The target was an extradiol dioxygenase.

Target sequence: MLRHIGVNVRDLVRAKSYYDEFMPFLGYELHISAADQFAYRPISDEHGSSFFFYPSLEEATYSRHQPGLQHLAFMVDSRYEVHKIHAKAEALGSEIIHPPRLFPEYRPYYYATFWLDPEGFMLEVLCLREETNG

Starting minibinder: GAEERRLARAWNAALAIIAYFRRLERESGAPDGGLSPNEKSVFRAAQREAVKHRRLYRAVRAQ

Folding the sequences together gives this model.
Amino acid sequence: MLRHIGVNVRDLVRAKSYYDEFMPFLGYELHISAADQFAYRPISDEHGSSFFFYPSLEEATYSRHQPGLQHLAFMVDSRYEVHKIHAKAEALGSEIIHPPRLFPEYRPYYYATFWLDPEGFMLEVLCLREETNG
Amino acid sequence: GAEERRLARAWNAALAIIAYFRRLERESGAPDGGLSPNEKSVFRAAQREAVKHRRLYRAVRAQ
């Protein structure tokens, strides 16, 4: 199982202000907050993966279109929760790649939204739960 | 206090989702609002959450 993910950012303070706004809704809590890093850990899953942020040591622009990590996906329990994350991403001024919708081309009930963080790193939140609507 | 802030955040989250769907309805131009059944289900849930958290928030403030 994946234990940790480390991500470099150009502006640590700005990145923390951004991620603090929605990581709790994904089931994470702030674990480390220091001058040279911050990190989130799962609130209630001791086997979950931690998410670390560091300042970049080189001046470069990230691109999700180059070889490397293209996006991260987080799972939530309901379509309402997908919309809560989407609303937060919009309020933070994020570029929305896909507003919340079904992606039946992936699998049944795949309900997701995709957006970019300040570095242009793509984030996804999804729900796989079958929801009967009225 | 902490409970008042929590309730305000939950209320604001519901209002943001409602605003998103009202924007979709305006942009669609369709007579029925253009929302899919899945979207309508989330929209109704947000409306219920807004009413619930508004009541709870106001009750805490009245104390």

All structures and binding outcomes here are computer predictions, not measurements.

## Variant 1: p.Tyr20Arg

Tyr20, on the binder's first helix, rested against the target's His83 and His86. Set against the starting design, the p.Tyr20Arg variant was predicted to be a far weaker binder. It had no reliable bound structure and was dropped. The histidines probably suited a flat aromatic ring better than a flexible, positively charged chain.

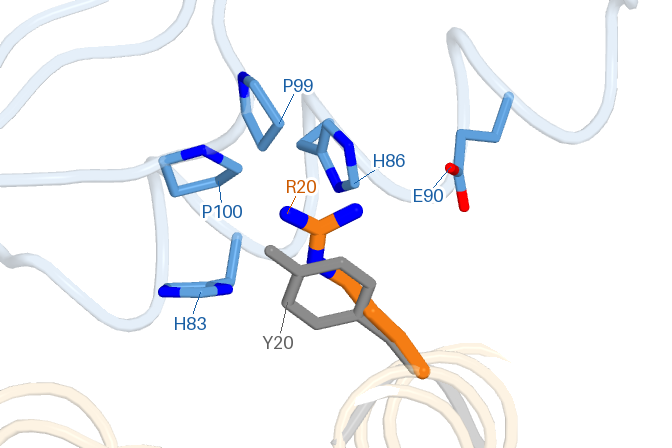
The p.Tyr20Arg mutation near target His83 and His86, with the old side chain in gray, the new one in orange and target residues in blue. The close-ups each come from a single predicted structure, whose polar contacts are dashed; the text goes by what most predictions agree on, which may be fewer bonds.

## Variant 2: p.Ile17Tyr + p.Asn38Leu

The binder's Ile17, on the first helix, nestled among target Tyr80, His83 and Lys84, while its Asn38, on the second, hydrogen-bonded to target Arg79. For this pair, the model expected binding to fall sharply, and it could not place the binder with confidence. Crowding by tyrosine, loss of the hydrogen bond, or both could have been responsible.

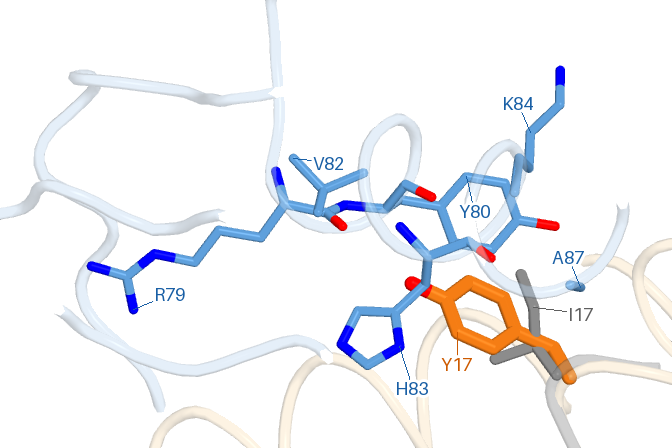
The p.Ile17Tyr mutation beside target Tyr80, His83 and Lys84.

## Variant 3: p.Ile17Val

This mutation trimmed one carbon from the same isoleucine. In the prediction, the variant engaged the target about as strongly as the running best did, so the starting design stayed. Valine kept the contacts with target Tyr80, His83 and Lys84, and binder Ala46 also reached Tyr80. A smaller branched hydrophobe apparently did the same job.

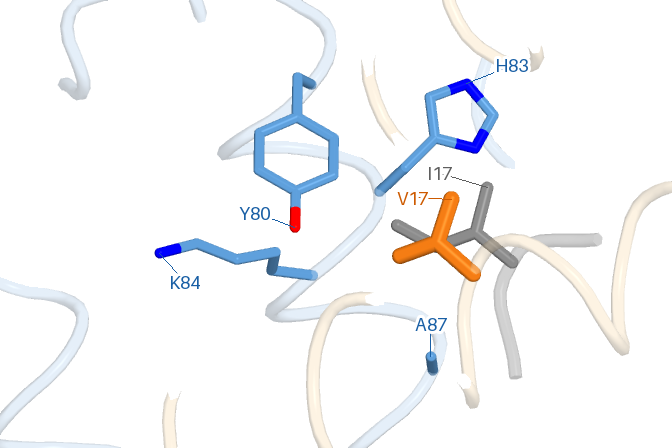
The p.Ile17Val mutation with target Tyr80, His83, Lys84 and Ala87.

## Variant 4: p.Phe21Leu + p.Ala45Lys

Binder Phe21, on the first helix, lay against target His83, and binder Ala45, on the second, only grazed target Tyr80. Taken together, the mutations appeared to strongly disfavor binding in the model. No convincing complex emerged. Leucine may have been a poor substitute for the ring, or lysine may have been unwelcome near the target's Arg79 and Lys84.

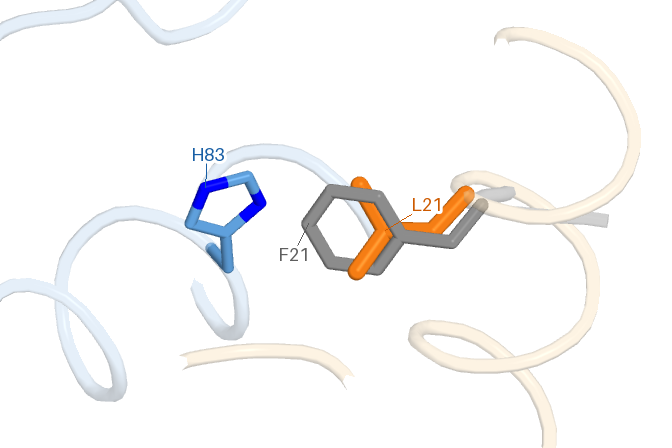
The p.Phe21Leu mutation next to target His83.

## Variant 5: p.Ala10Glu

Ala10, early in the binder's first helix, had no consistent contact with the target. According to the prediction, p.Ala10Glu made the binder far better at holding the target, and it became the running best. Glu10 formed a salt bridge with target Lys84, and binder Ala46 settled against target Tyr80. The charge pair was the likelier cause, since the Ala46 contact had also appeared with p.Ile17Val without a gain.

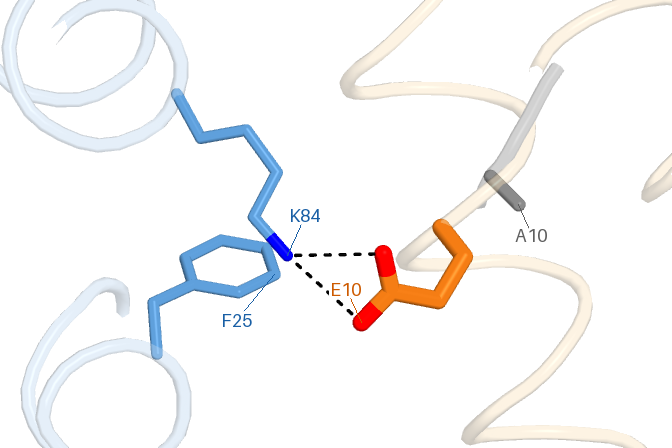
The p.Ala10Glu mutation with target Phe25 and Lys84.

## Variant 6: p.Phe21Asn + p.Arg44Leu

In the binder now carrying Glu10, Phe21 still met target His83, while Arg44 on the second helix just brushed target Asn133. Compared with the running best, this variant was a much weaker predicted binder, with no dependable placement. Since Arg44 made so little contact, swapping the ring for a small polar amide was the main suspect, though neither mutation was tested alone.

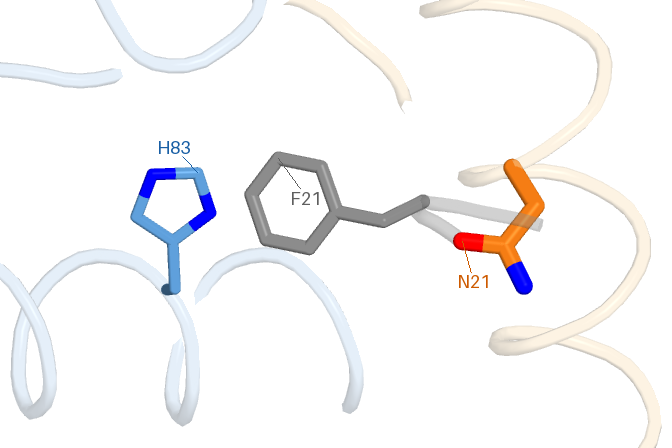
The p.Phe21Asn mutation beside target His83.

## Variant 7: p.Phe21Pro + p.Val42Gly

Binder Phe21 touched target His83, and binder Val42, on the second helix, sat against target Arg79, Tyr80 and His83. The model expected binding to drop steeply with this pair, and the bound arrangement was uncertain. Both mutations removed nonpolar surface, and both proline and glycine tend to destabilize helices, so the fold itself may have suffered.

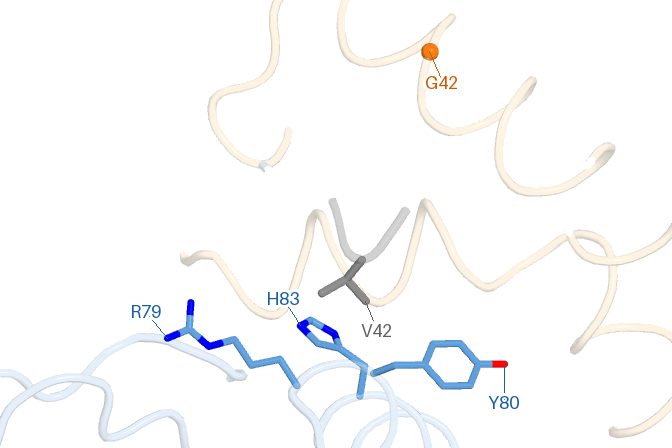
The p.Val42Gly mutation with target Arg79, Tyr80 and His83.

## Variant 8: p.Ala16Phe + p.Ile17Arg

On the binder's first helix, Ala16 scarcely reached target Ala87, while Ile17 lay among target Tyr80, His83 and Lys84. The modelled variant engaged the target far less strongly than the running best did and found no clear docking position. Arginine may have put a positive charge too near target Lys84, although phenylalanine's bulk could also have interfered.

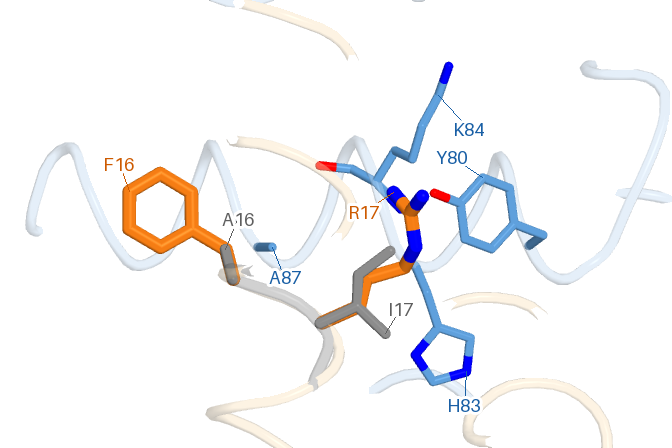
The p.Ala16Phe + p.Ile17Arg mutations near target Tyr80, His83, Lys84 and Ala87.

## Variant 9: p.Tyr20Lys

In the running best, binder Tyr20 leaned on target His86. Taken on its own, p.Tyr20Lys appeared to weigh heavily against predicted binding. There were no trustworthy new contacts to inspect. As with arginine, losing the ring, adding a positive charge, or both probably spoiled the fit.

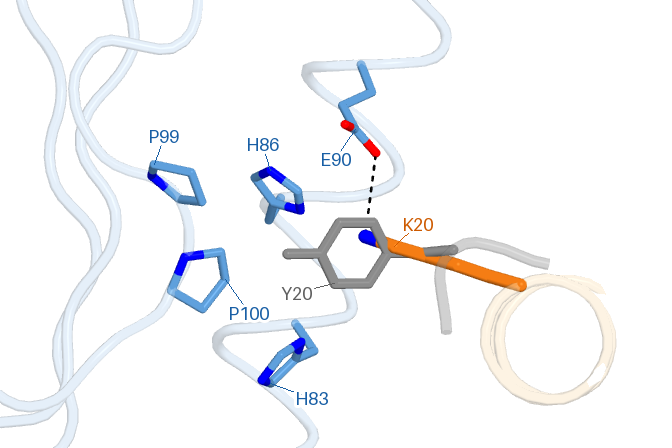
The p.Tyr20Lys mutation with target His83, His86 and Glu90.

## Variant 10: p.Ile17Asp

Here aspartate replaced the binder isoleucine that touched target Tyr80, His83 and Lys84. According to the prediction, this left the binder far worse at holding the target, without a well-defined complex. Even with a lysine nearby, the site seemed to need nonpolar packing, plausibly because burying a carboxylate means stripping away its water.

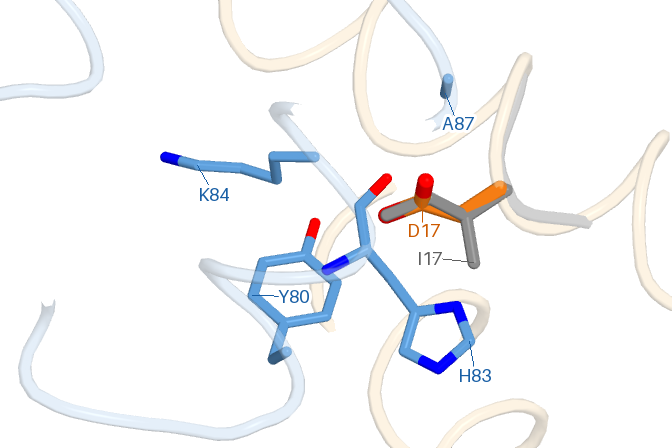
The p.Ile17Asp mutation among target Tyr80, His83, Lys84 and Ala87.

## Variant 11: p.Glu49Leu

Glu49, on the binder's second helix, lay against target Tyr80. Next to the running best, p.Glu49Leu was computed to be a far weaker binder, and its position on the target was unresolved. The contacts did not explain this, since leucine can also pack against a ring. Glutamate's charge may have mattered near the target's basic residues.

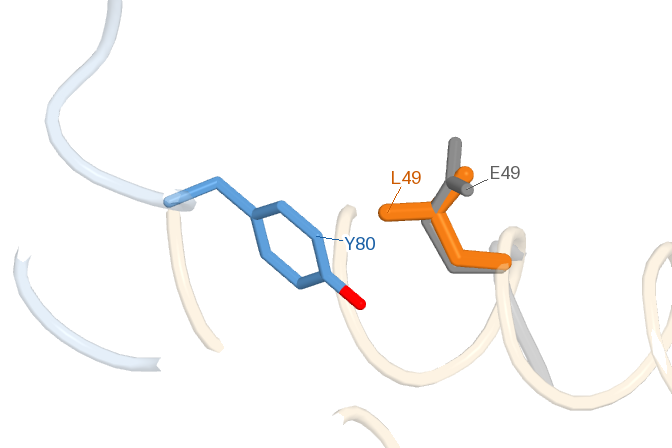
The p.Glu49Leu mutation beside target Tyr80.

## Variant 12: p.Glu10Pro

Binder Glu10 supplied the salt bridge to target Lys84. For p.Glu10Pro, the model expected a large fall in binding and offered no credible bound structure. The starting design had docked with alanine here, so proline probably distorted the first helix as well as removing the charge pair.

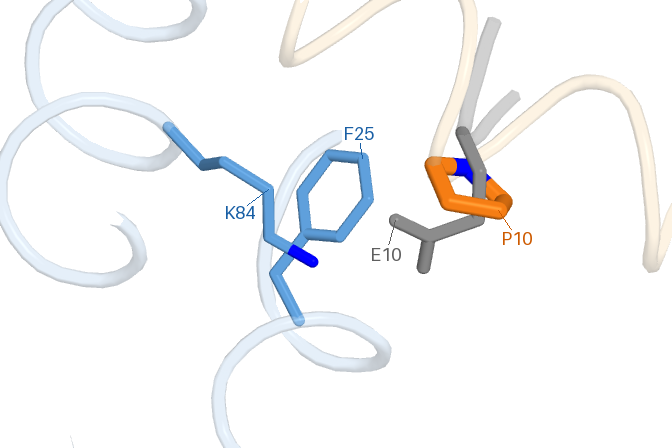
The p.Glu10Pro mutation near target Phe25 and Lys84.

## Variant 13: p.Ala13Tyr

Ala13, on the binder's first helix, was tucked against target Lys84. The p.Ala13Tyr variant was predicted to engage the target less strongly than the running best did. Tyrosine touched target Phe25 and Lys88 and hydrogen-bonded to the latter, but gave up alanine's contact with Lys84. A small side chain may have let the helix sit more snugly, an advantage the new contacts did not offset.

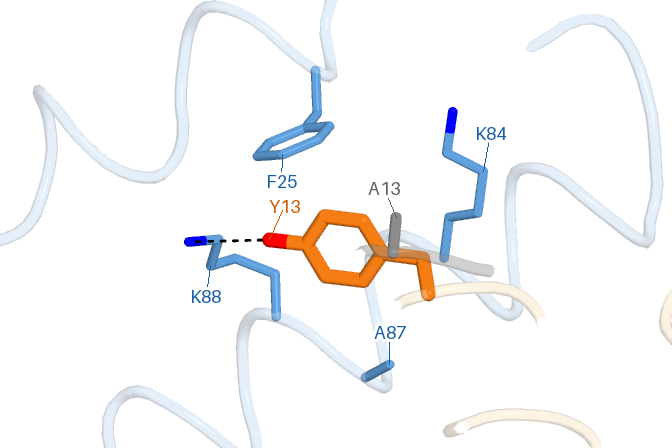
The p.Ala13Tyr mutation with target Phe25, Lys84 and Lys88.

## Variant 14: p.Ala16Leu

Binder Ala16 made only glancing contact with target Ala87. By itself, p.Ala16Leu appeared to greatly favor binding in the model, and it joined Glu10 in the running best.

Leucine packed against target Ala87 and Ala91, probably covering a nonpolar patch that alanine was too short to fill. Elsewhere, binder Asn38 gained a hydrogen bond to target Tyr111, while binder Val42 lost touch with target Arg79 and binder Ala46 with target Tyr80, suggesting a small shift in seating.

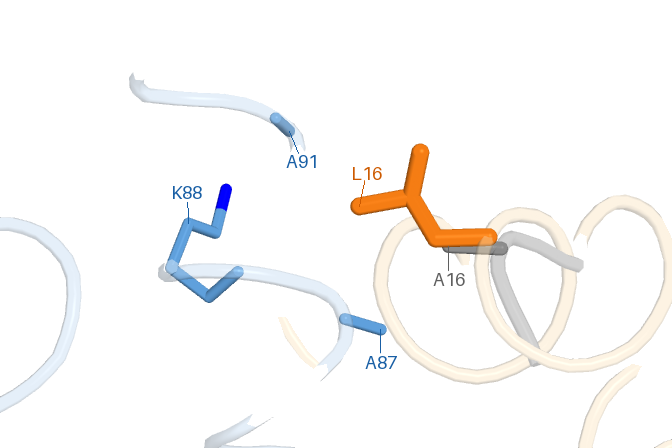
The p.Ala16Leu mutation beside target Ala87, Lys88 and Ala91.

## Variant 15: p.Ser41Thr

Ser41, on the binder's second helix, had no lasting partner on the target. According to the prediction, p.Ser41Thr made the binder about equally good at holding the target, and it was not kept. Threonine reached target Asn133, but that residue lay near the end of the chain and may have been too mobile to offer much grip.

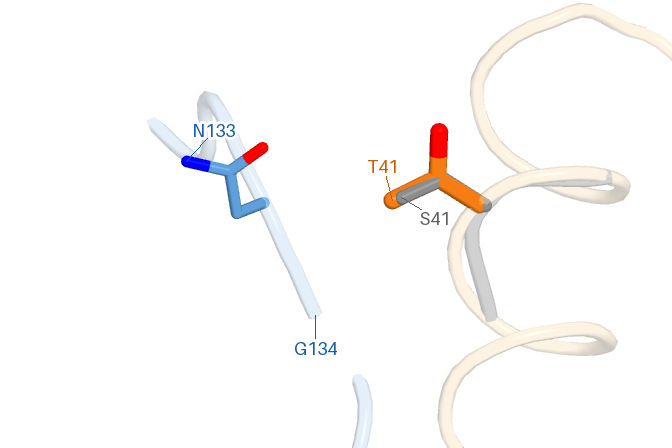
The p.Ser41Thr mutation with target Asn133 and Gly134.

## Variant 16: p.Val42Ile + p.Ala45Glu

Binder Val42 now rested on target Tyr80 and His83, and binder Ala45 only skimmed that tyrosine. Set against the running best, this variant was a stronger predicted binder, and both mutations were kept.

Ile42 retained valine's partners, and Glu45 packed against target Tyr80. Binder Asn38 stopped packing against target Tyr111 but kept its hydrogen bond. Isoleucine may have filled the space more fully, and glutamate added reach and a negative charge near basic target residues, but their contributions could not be separated.

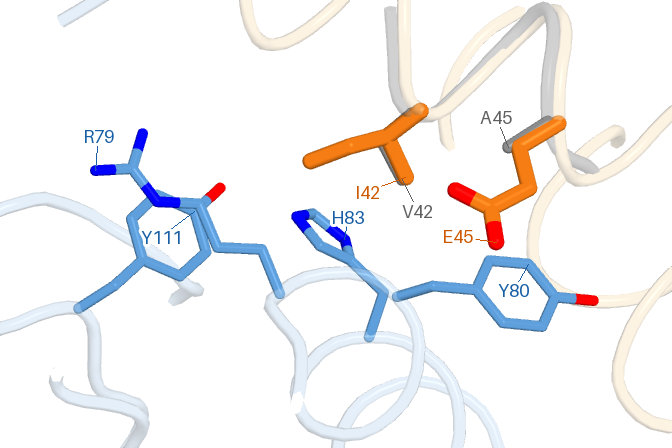
The p.Val42Ile + p.Ala45Glu mutations with target Arg79, Tyr80, His83 and Tyr111.

## What the predictions favored

The best design overall carried p.Ala10Glu + p.Ala16Leu + p.Val42Ile + p.Ala45Glu. It was predicted to bind far better than the start, with a confidently modelled interface.

Final sequence: GAEERRLAREWNAALLIIAYFRRLERESGAPDGGLSPNEKSIFREAQREAVKHRRLYRAVRAQ

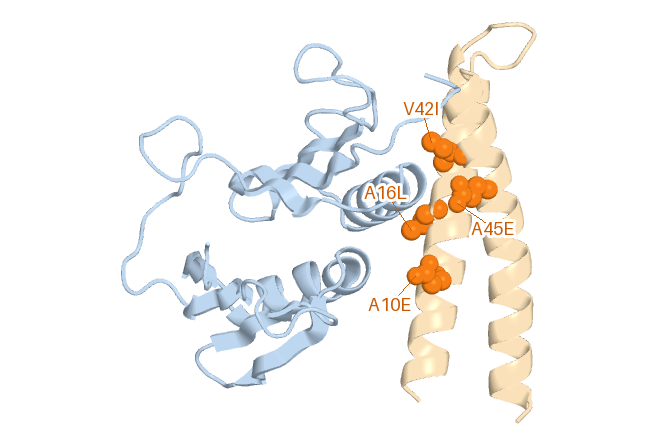
The whole final complex, with the target in pale blue, the binder in pale orange and the side chains that differ from the start as orange spheres.

The predictions favored a binder that covered the target helix from Arg79 to Ala91 with a nonpolar center. On the binder, that meant a small residue at 13, leucine at 16, isoleucine or valine at 17 and 42, and aromatic rings at 20 and 21 facing target His86 and His83. The evidence for positions 21 and 42 came only from paired mutations.

Around that center, they favored glutamate at binder position 10 to pair with target Lys84, and at 49, and possibly 45, against target Tyr80. In the final model, binder Asn38 also hydrogen-bonded to target Arg79 and Tyr111. Other contacts were never tested by mutation: binder Arg23 formed a salt bridge with target Glu90, binder Asn12 hydrogen-bonded to target Lys88, and binder Arg9 lay against target Pro24 and Phe25.

The predictions argued against giving the binder a charge at 17, a basic side chain at 20, a bulky ring at 13 or leucine at 49, and against helix-breaking residues along its contact face.